Scientist: One helical glutamine on our target, a bacterial anti-sigma factor antagonist, is touched by all three binding loops of the starting nanobody.

The target is: MDIRSAGDVKIPVIIPRVDAHTAKEVEAKLNDLVNGGSKRIVCDFSQNDYISSAGLRVFLQMLKIMQKSGGKIVLCSLKPQVKEVFDMAGFSQLFRIFDTEEDAVKEL

The starting binder is: QVQLVESGGGLVQAGGSLRLSCTASGYTFSELSLAWYRQAPGKERELVAAITTEGFTNYADSVKGRFTISRDNTKNTVSLQMDSLKPEDTAVYYCNALALSGDDPDVDQFWGQGTQVTVSS

Here is the predicted structure of the unmutated complex.
């Protein structure tokens, strides 16, 4: 999983398929960012085609961690089919979701 | 125990307006993330509009520019202003609240009983 930077903003590029197998990899990488002191995270979903319930739980856990540390985690560039999964899971009322990375970085 | 009570539904002609309201009790309202969902007969429930604890809003594409979600933390209410209503907006509208719980990665979810909105052509 590639991680980009824009100043102090870290931008993990979410992998194409986040399922029960790959969710642990995503979790480990996101935890590394937080343990490294990252306070501003933009998750780029432009390459993501699929997310399972196990994957959704990773992002919920990261939201809780960031809220406790005073940091922020936001999402961007969701494909329509993934956005629908997020809507039904309640992510649209928990997370700030942006159409583009540029908008997400600007708002952090 | 969170209770959600919707009001403001009814019958309206196409092009008209309605304002839905939902009052929450039994929890710290400012810590709830809120949304309106809708379900037409024979269809799946779908998101209409959402608002975070911080006031950030998300809308379904089908309602952008016509519907406005807002919250009033002093009155413990979330509202949906629905303008330029269309027959396809006919559905039961549900208030939904989420609270992040403890160390558990899950969320606590609460639903209202729903209010009918009918838009005649």
């Amino acid at each position: 999983m590639d991680i980009r930077s824009a100043g102090d903003v870290k931008i993990p590029v979410i992998i194409p398929r986040v399922d029960a197998h790959t969710a642990k990899e995503v979790e480990a990488k996101l935890n590394d960012l937080v343990n490294g002191g990252s306070k501003r995270i933009v998750c780029d979903f432009s390459q993501n085609d699929y997310i399972s319930s196990a994957g959704l739980r990773v992002f919920l856990q990261m939201l809780k961690i960031m809220q406790k540390s005073g940091g922020k985690i936001v999402l961007c560039s969701l494909k329509p089919q993934v956005k629908e999964v997020f809507d039904m899971a309640g992510f649209s009322q928990l997370f700030r979701i942006f159409d583009t990375e540029e908008d997400a970085v600007k708002e952090l | 125990q969170v209770q959600l009570v919707e009001s403001g539904g009814g019958l309206v002609q196409a092009g008209g307006s309605l304002r839905l309201s939902c009052t929450a009790s039994g929890y710290t309202f400012s810590e709830l993330s809120l949304a309106w969902y809708r379900q037409a007969p024979g269809k799946e429930r779908e998101l209409v509009a959402a608002i975070t604890t911080e006031g950030f809003t998300n809308y379904a594409d089908s309602v952008k520019g016509r519907f406005t979600i807002s919250r009033d933390n002093t009155k413990n209410t979330v509202s949906l202003q629905m303008d330029s209503l269309k027959p396809e907006d006919t559905a039961v509208y549900y208030c939904n609240a989420l609270a992040l719980s403890g160390d558990d990665p899950d969320v606590d979810q609460f639903w209202g009983q729903g209010t009918q909105v009918t838009v005649s052509s």

Colleague: That is target Gln93, with Leu94 beside it and Leu60 and Lys64 on a neighbouring helix. None of these binders has been made or tested; structures and outcomes alike are computed. Numbering runs sequentially along each chain, without an antibody scheme.

Scientist: Binder Glu54 forms a salt bridge with target Arg96, and binder Leu98 rests against target Gly90, Gln93 and Leu94. Would I regret ordering p.Glu54Asp with p.Leu98Thr?

Colleague: No, predicted binding improves, and this variant becomes the working design. Asp54 keeps the bridge, while Thr98 leaves Gly90, still touches the other two and hydrogen-bonds to Gln93. Binder Lys64 also pairs with target Asp99. A hydroxyl plausibly suits the glutamine's amide, but neither replacement can be credited alone.

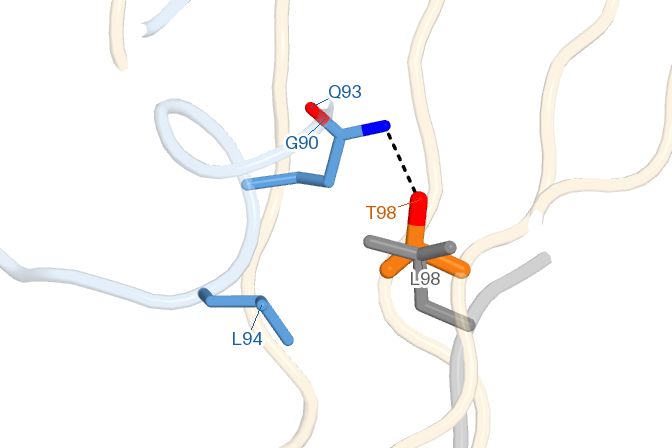
The p.Leu98Thr replacement, old side chain gray and new orange, with target Gly90, Gln93 and Leu94 in blue. In every panel, a dashed line is a polar contact in that particular model; some don't hold up in repeat predictions, and the text doesn't count them.

Scientist: Binder Ile51 only grazes target Gln93. What would you expect p.Ile51Asn to do to binding, if anything?

Colleague: Probably weaken it, by the prediction, so Ile51 stays. Asparagine makes the same faint contact, which explains little. The isoleucine may help support the binder's own fold.

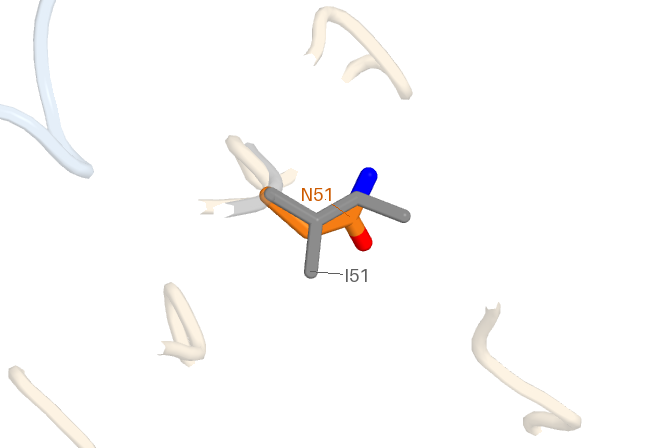
The p.Ile51Asn replacement, with no target residue near enough to draw.

Scientist: Binder Ala99 has no lasting contact with the target. Is p.Ala99Arg an upgrade?

Colleague: Yes, a predicted upgrade, and it joins the working design. Arg99 has no steady partner either, but binder Leu100, Pro105 and Val107 gain packing with target Leu63, Leu60 and Leu94 respectively, while some other contacts go. The effect may be indirect, through the shape of CDR3, the third binding loop.

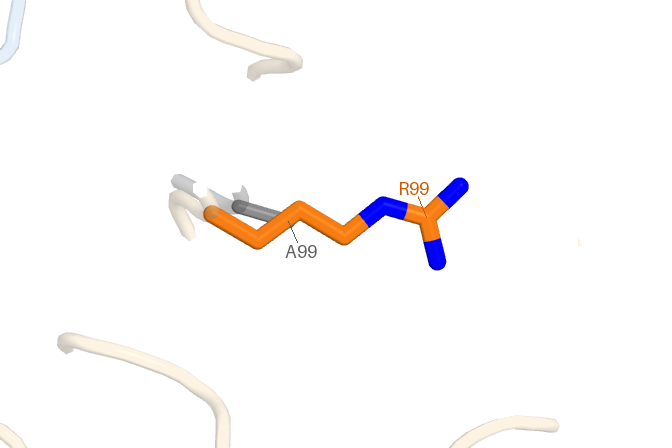
The p.Ala99Arg replacement, with no target residue in drawing range.

Scientist: Binder Gly102 brushes target Lys64. Is p.Gly102His something I'd regret, binding-wise?

Colleague: Not really; modelled binding is about the same, and the working design keeps glycine. Histidine also just brushes the lysine, so its ring seems to find nothing useful.

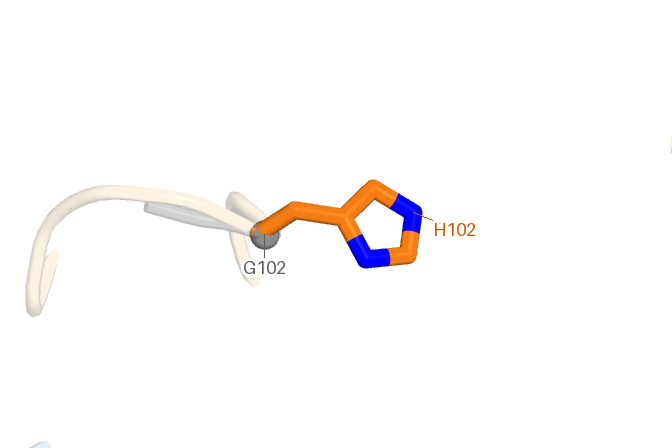
The p.Gly102His replacement, with no target residue close enough to show.

Scientist: Binder Asp108 lacks a steady target partner. How would you expect p.Asp108Glu to affect binding?

Colleague: I'd expect stronger binding, and it is carried forward. Glu108 also lacks a partner, but binder Asp104 and the Pro105 backbone gain hydrogen bonds to target Gln61 and Arg57 respectively, and binder Val107 regains target Phe91. Binder Leu100 and Ser101 lose contacts around target Lys64. With the charge unchanged, the extra length may let the loop settle differently.

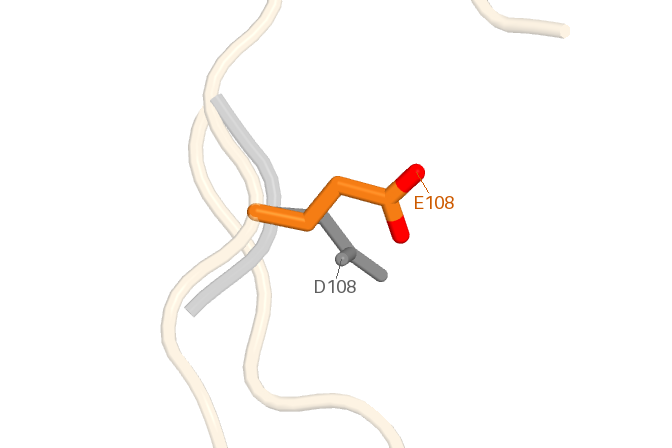
The p.Asp108Glu replacement, with no target residue near enough to appear.

Scientist: Binder Ser33 touches target Gln93 and hydrogen-bonds to its backbone; binder Asp54 pairs with target Arg96. Is p.Ser33Ala with p.Asp54Asn an upgrade?

Colleague: No, more of a sidegrade in the prediction, and neither is kept. Ala33 still touches Gln93, but the hydrogen bond and salt bridge are gone. Both may be dispensable, though the replacements could be offsetting each other.

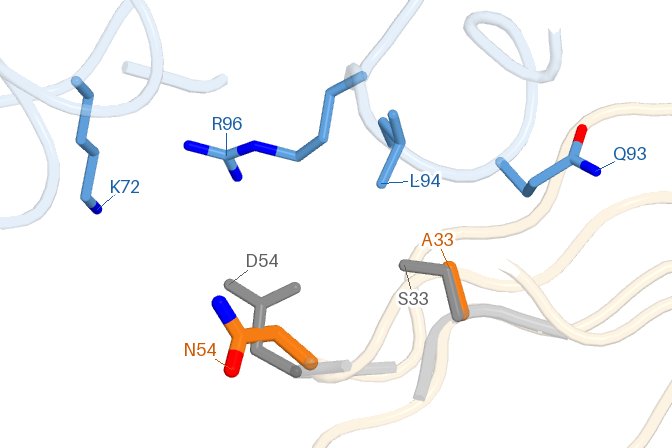
The p.Ser33Ala and p.Asp54Asn replacements, with target Lys72, Gln93, Leu94 and Arg96.

Scientist: Binder Phe56 lies against target Arg96 and Phe98. Would I regret ordering p.Phe56Trp together with p.Ser33Ile, at that serine by Gln93?

Colleague: Probably; predicted binding gets far worse. The binder shifts, putting Ile33 on target Phe91 and Trp56 against target Leu63, Lys64 and Gln67, and binder Tyr37 loses target Asp87. Added bulk at either position may not fit the original arrangement.

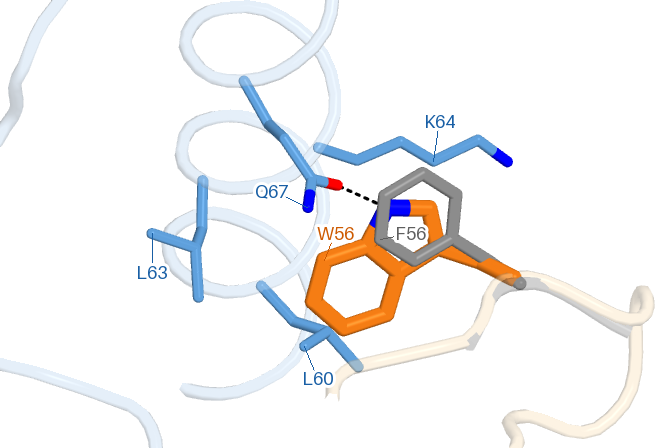
The p.Phe56Trp replacement, with the old binder laid onto the new pose, beside target Leu60, Leu63, Lys64 and Gln67.

Scientist: Binder Thr52 lightly touches target Gln93, Leu94 and Phe95. What should p.Thr52Ala do to binding strength?

Colleague: It is predicted to weaken it. Alanine retains only a glancing contact with Gln93. The threonine may fill space at the interface or steady its own loop.

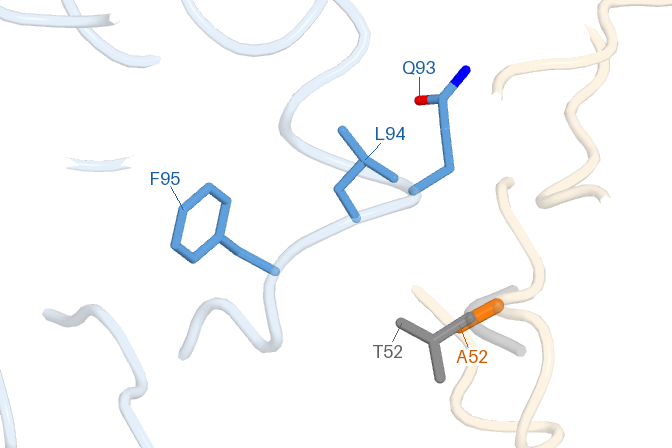
The p.Thr52Ala replacement, with target Gln93, Leu94 and Phe95.

Scientist: Binder Ala35 sits against target Gln93, and binder Asn58 hydrogen-bonds to the backbone of target Ser92 and Phe95. Is p.Ala35Tyr with p.Asn58Arg an upgrade?

Colleague: No, a large predicted downgrade. The binder cannot be placed reliably, so there are no new contacts to interpret. Both side chains grow, and either might crowd a closely fitted surface.

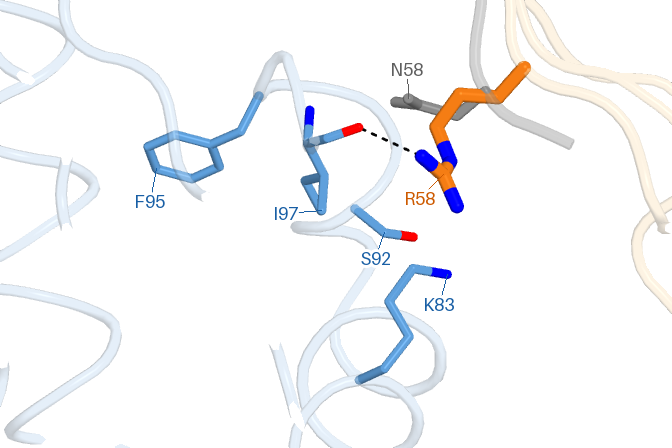
The p.Asn58Arg replacement, with target Lys83, Ser92, Phe95 and Ile97.

Scientist: Binder Thr98 bonds to target Gln93 and touches Leu94, while binder Val107 nestles among target Leu60, Phe91 and Leu94. Would I regret p.Thr98Leu with p.Val107Ser?

Colleague: Probably; computed binding is much worse. Leu98 recovers its original packing but cannot make the hydrogen bond, and Ser107 has no steady contact. A small polar residue likely suits that hydrophobic patch poorly, though the two losses cannot be separated.

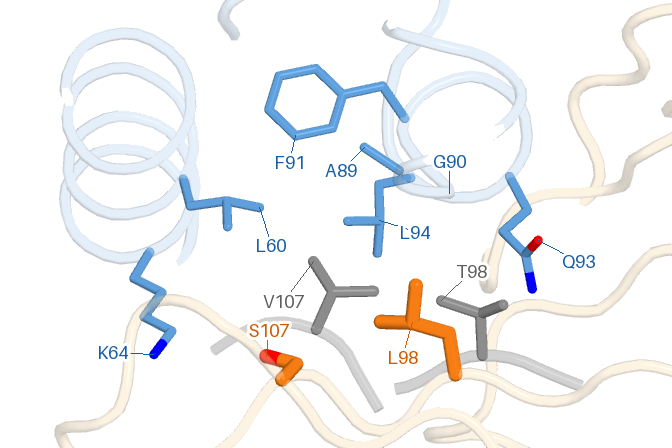
The p.Thr98Leu and p.Val107Ser replacements, with target residues including Leu60, Phe91, Gln93 and Leu94.

Scientist: Back to binder Ala35, against target Gln93. Tell me what you'd expect from p.Ala35Asp alone.

Colleague: I'd expect far weaker binding. No trustworthy arrangement of the complex emerges. The position probably has little room, and burying a carboxylate there would mean stripping away its water at considerable cost.

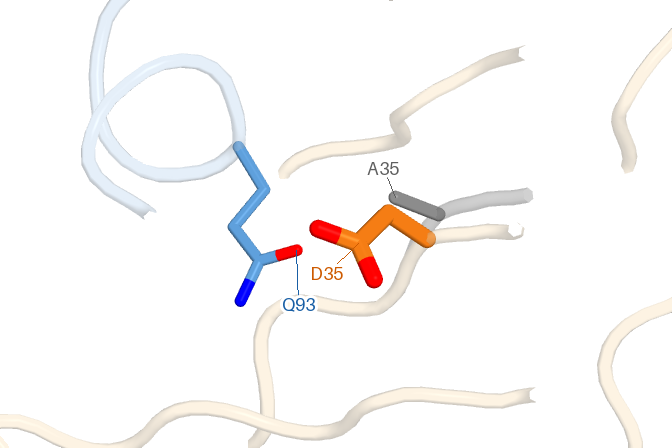
The p.Ala35Asp replacement, with target Gln93.

Scientist: Binder Phe56 covers target Arg96 and Phe98, and binder Leu100 touches target Leu60. Is p.Phe56Met with p.Leu100Tyr an upgrade?

Colleague: No, a steep downgrade as modelled. Met56 keeps the same neighbours and Tyr100 adds target Lys64, but binder Tyr37, Asp54 and Asp104 lose polar links to target Gln93, Arg96 and Gln61 respectively. Either replacement might disturb the wider fit.

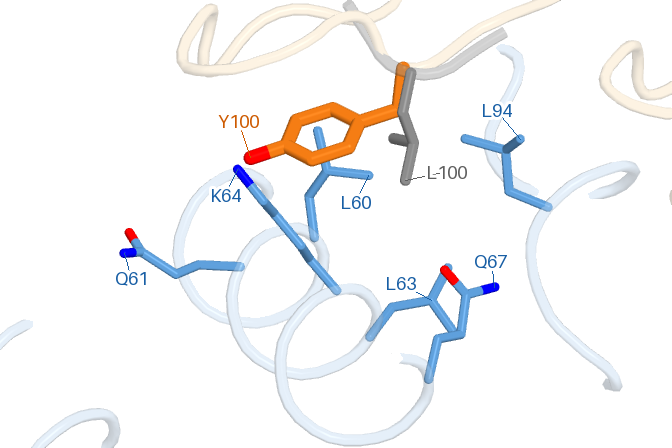
The p.Leu100Tyr replacement, with target residues including Leu60, Gln61 and Lys64.

Scientist: Binder Ser33 bonds to the backbone of target Gln93. Is p.Ser33Tyr on its own an order I'd regret?

Colleague: Probably; predicted binding gets worse. Tyr33 lies against target Gln93 and Leu94 and hydrogen-bonds to target Gln67, but the backbone bond goes. The alanine variant loses that bond at no net cost, so bulk seems the likelier problem.

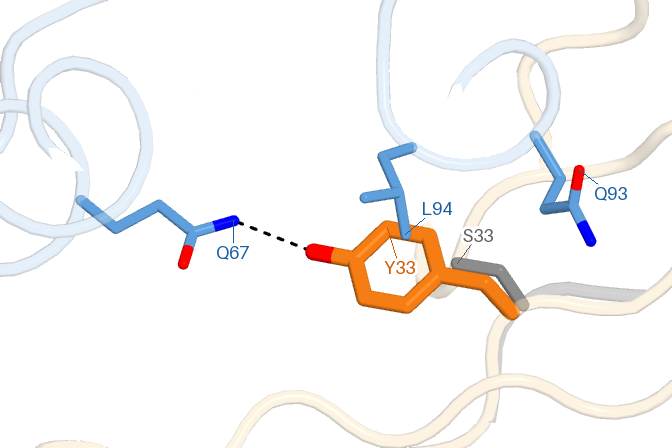
The p.Ser33Tyr replacement, with target Gln67, Gln93 and Leu94.

Scientist: Again take binder Phe56, on target Arg96 and Phe98, and binder Leu100, on target Leu60. What would p.Phe56Tyr with p.Leu100Pro do to binding?

Colleague: Weaken it greatly, the prediction says. Tyr56 adds a hydrogen bond to the backbone of target Ile97, and Pro100 touches target Leu60 and Lys64. However, binder Pro105 loses target Arg57 and Leu60. The new proline may constrain CDR3 unfavorably, although the tyrosine could contribute too.

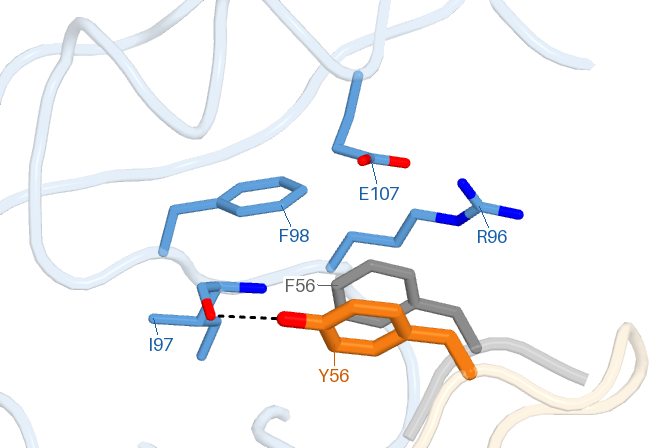
The p.Phe56Tyr replacement, with target Arg96, Ile97, Phe98 and Glu107.

Scientist: Binder Asp103 skims target Lys64, and binder Ser33 holds target Gln93. Is p.Ser33Asp with p.Asp103Gln an upgrade?

Colleague: No, a major predicted downgrade. The binder docks differently, with Asp33 just reaching target Phe91 and Gln103 making no lasting contact. A charge facing the backbone of Gln93 is a plausible cause, but this pair does not isolate it.

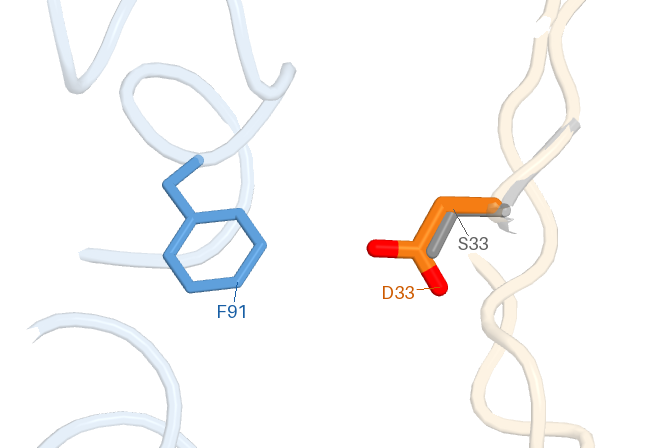
The p.Ser33Asp replacement, with the old binder laid onto the new pose, beside target Phe91.

Scientist: Would I regret p.Asp103Glu alone, at that marginal contact with target Lys64?

Colleague: Not really; predicted binding is essentially unchanged, and Asp103 stays. Glutamate keeps the charge and still scarcely reaches the lysine, so length seems to matter little here.

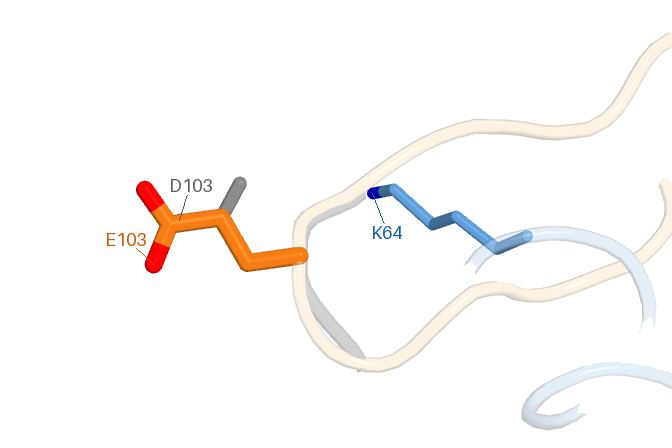
The p.Asp103Glu replacement, with target Lys64.

Scientist: Binder Pro105 fits against target Leu60, Gln61 and Lys64, and its backbone bonds to target Arg57. What do you expect from p.Pro105Tyr plus p.Phe56Met, at the ring on target Arg96 and Phe98?

Colleague: I expect much weaker binding. Both new residues keep their packing partners, but the Arg57 hydrogen bond goes, as does the one from binder Asp104 to target Gln61. Proline's rigidity may position that stretch. Still, both variants carrying Met56 fare badly, so losing the ring may also matter.

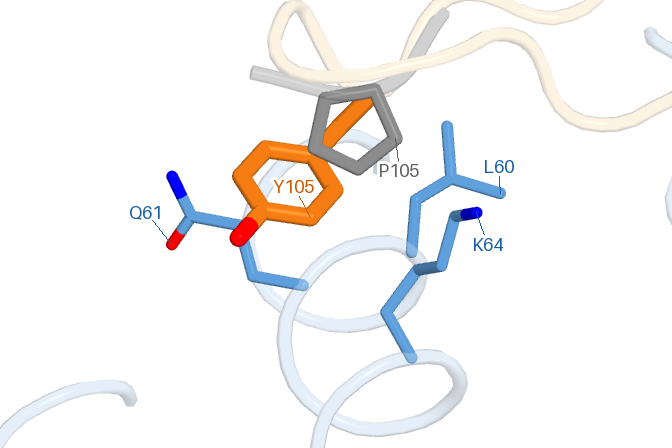
The p.Pro105Tyr replacement, with target Leu60, Gln61 and Lys64.

Scientist: Binder Gln109 hydrogen-bonds to the backbone of target Met88. Is p.Gln109Tyr an upgrade?

Colleague: No, a large computed downgrade. Tyr109 instead touches target Ala89 and bonds to its backbone. Other contacts reshuffle, with binder Gly102 and Asp104 losing hydrogen bonds to target Lys64 and Gln61. Accommodating the ring may displace the rest of the loop.

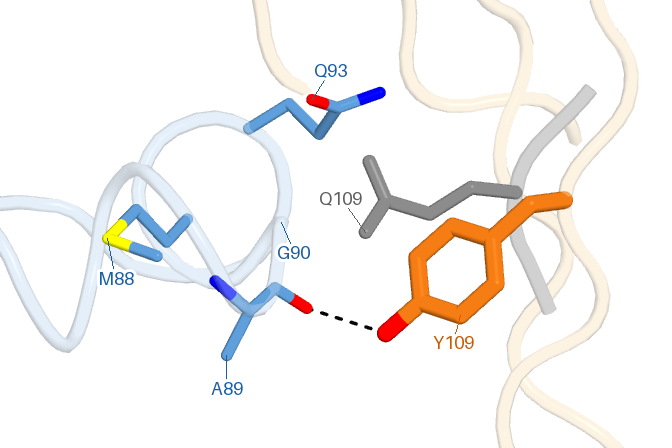
The p.Gln109Tyr replacement, with target Met88, Ala89, Gly90 and Gln93.

Scientist: Binder Ile51 grazes target Gln93, and binder Asp54 bridges to target Arg96. Would I regret ordering p.Ile51Asn with p.Asp54Tyr?

Colleague: Probably; modelled binding is far worse. Asn51 has no steady contact, and Tyr54 trades the bridge for a faint touch on target Gln67. Asn51 alone is unfavorable in an earlier working design, so the tyrosine probably bears only part of the blame.

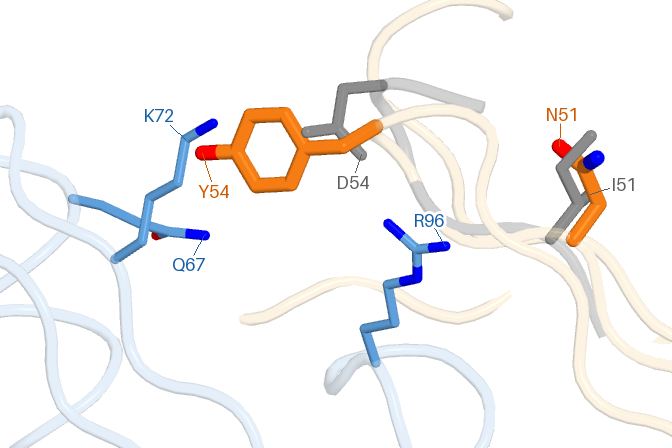
The p.Asp54Tyr and p.Ile51Asn replacements, with target Gln67, Lys72 and Arg96.

Scientist: Which design comes out best overall?

Colleague: The working design carrying p.Glu54Asp, p.Leu98Thr, p.Ala99Arg and p.Asp108Glu. It is predicted to bind far better than the start, with a confidently modelled interface.

Its sequence is: QVQLVESGGGLVQAGGSLRLSCTASGYTFSELSLAWYRQAPGKERELVAAITTDGFTNYADSVKGRFTISRDNTKNTVSLQMDSLKPEDTAVYYCNATRLSGDDPDVEQFWGQGTQVTVSS

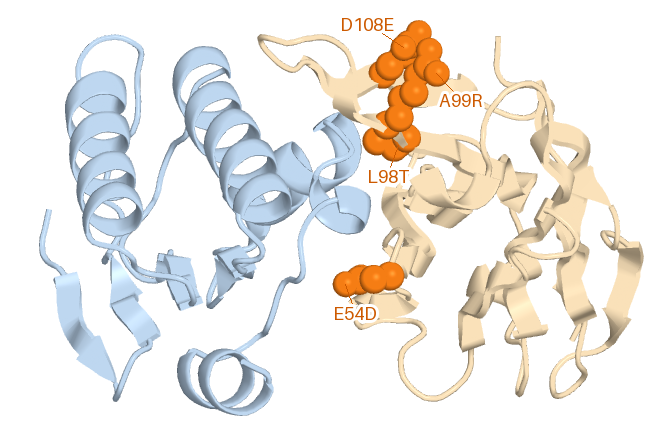
The whole final complex, target pale blue and binder pale orange, with side chains that differ from the start as orange spheres.

Scientist: So what does this target want from a binder?

Colleague: The predictions favor a close, uncharged surround for target Gln93: small residues at binder positions 33 and 35, with hydrogen bonds from binder Tyr37, Asn96 and Thr98. Nearby, binder Asn58 bonds to the target backbone and binder Phe56 covers target Arg96 and Phe98. Binder Asp54 adds a salt bridge that may be optional.

In CDR3, they favor hydrophobic Leu100, Pro105 and Val107 around target Leu60, with Asp104 and Gln109 making polar links. Binder Arg99 and Glu108 appear to help indirectly.

They argue against bulk or charge at binder positions 33 and 35, tyrosine at 109, a polar residue at 107, and giving up Ile51 or Thr52 because their contacts look slight. The evidence for binder positions 56, 58, 98, 100, 105 and 107 comes from paired replacements, so those individual preferences are less certain.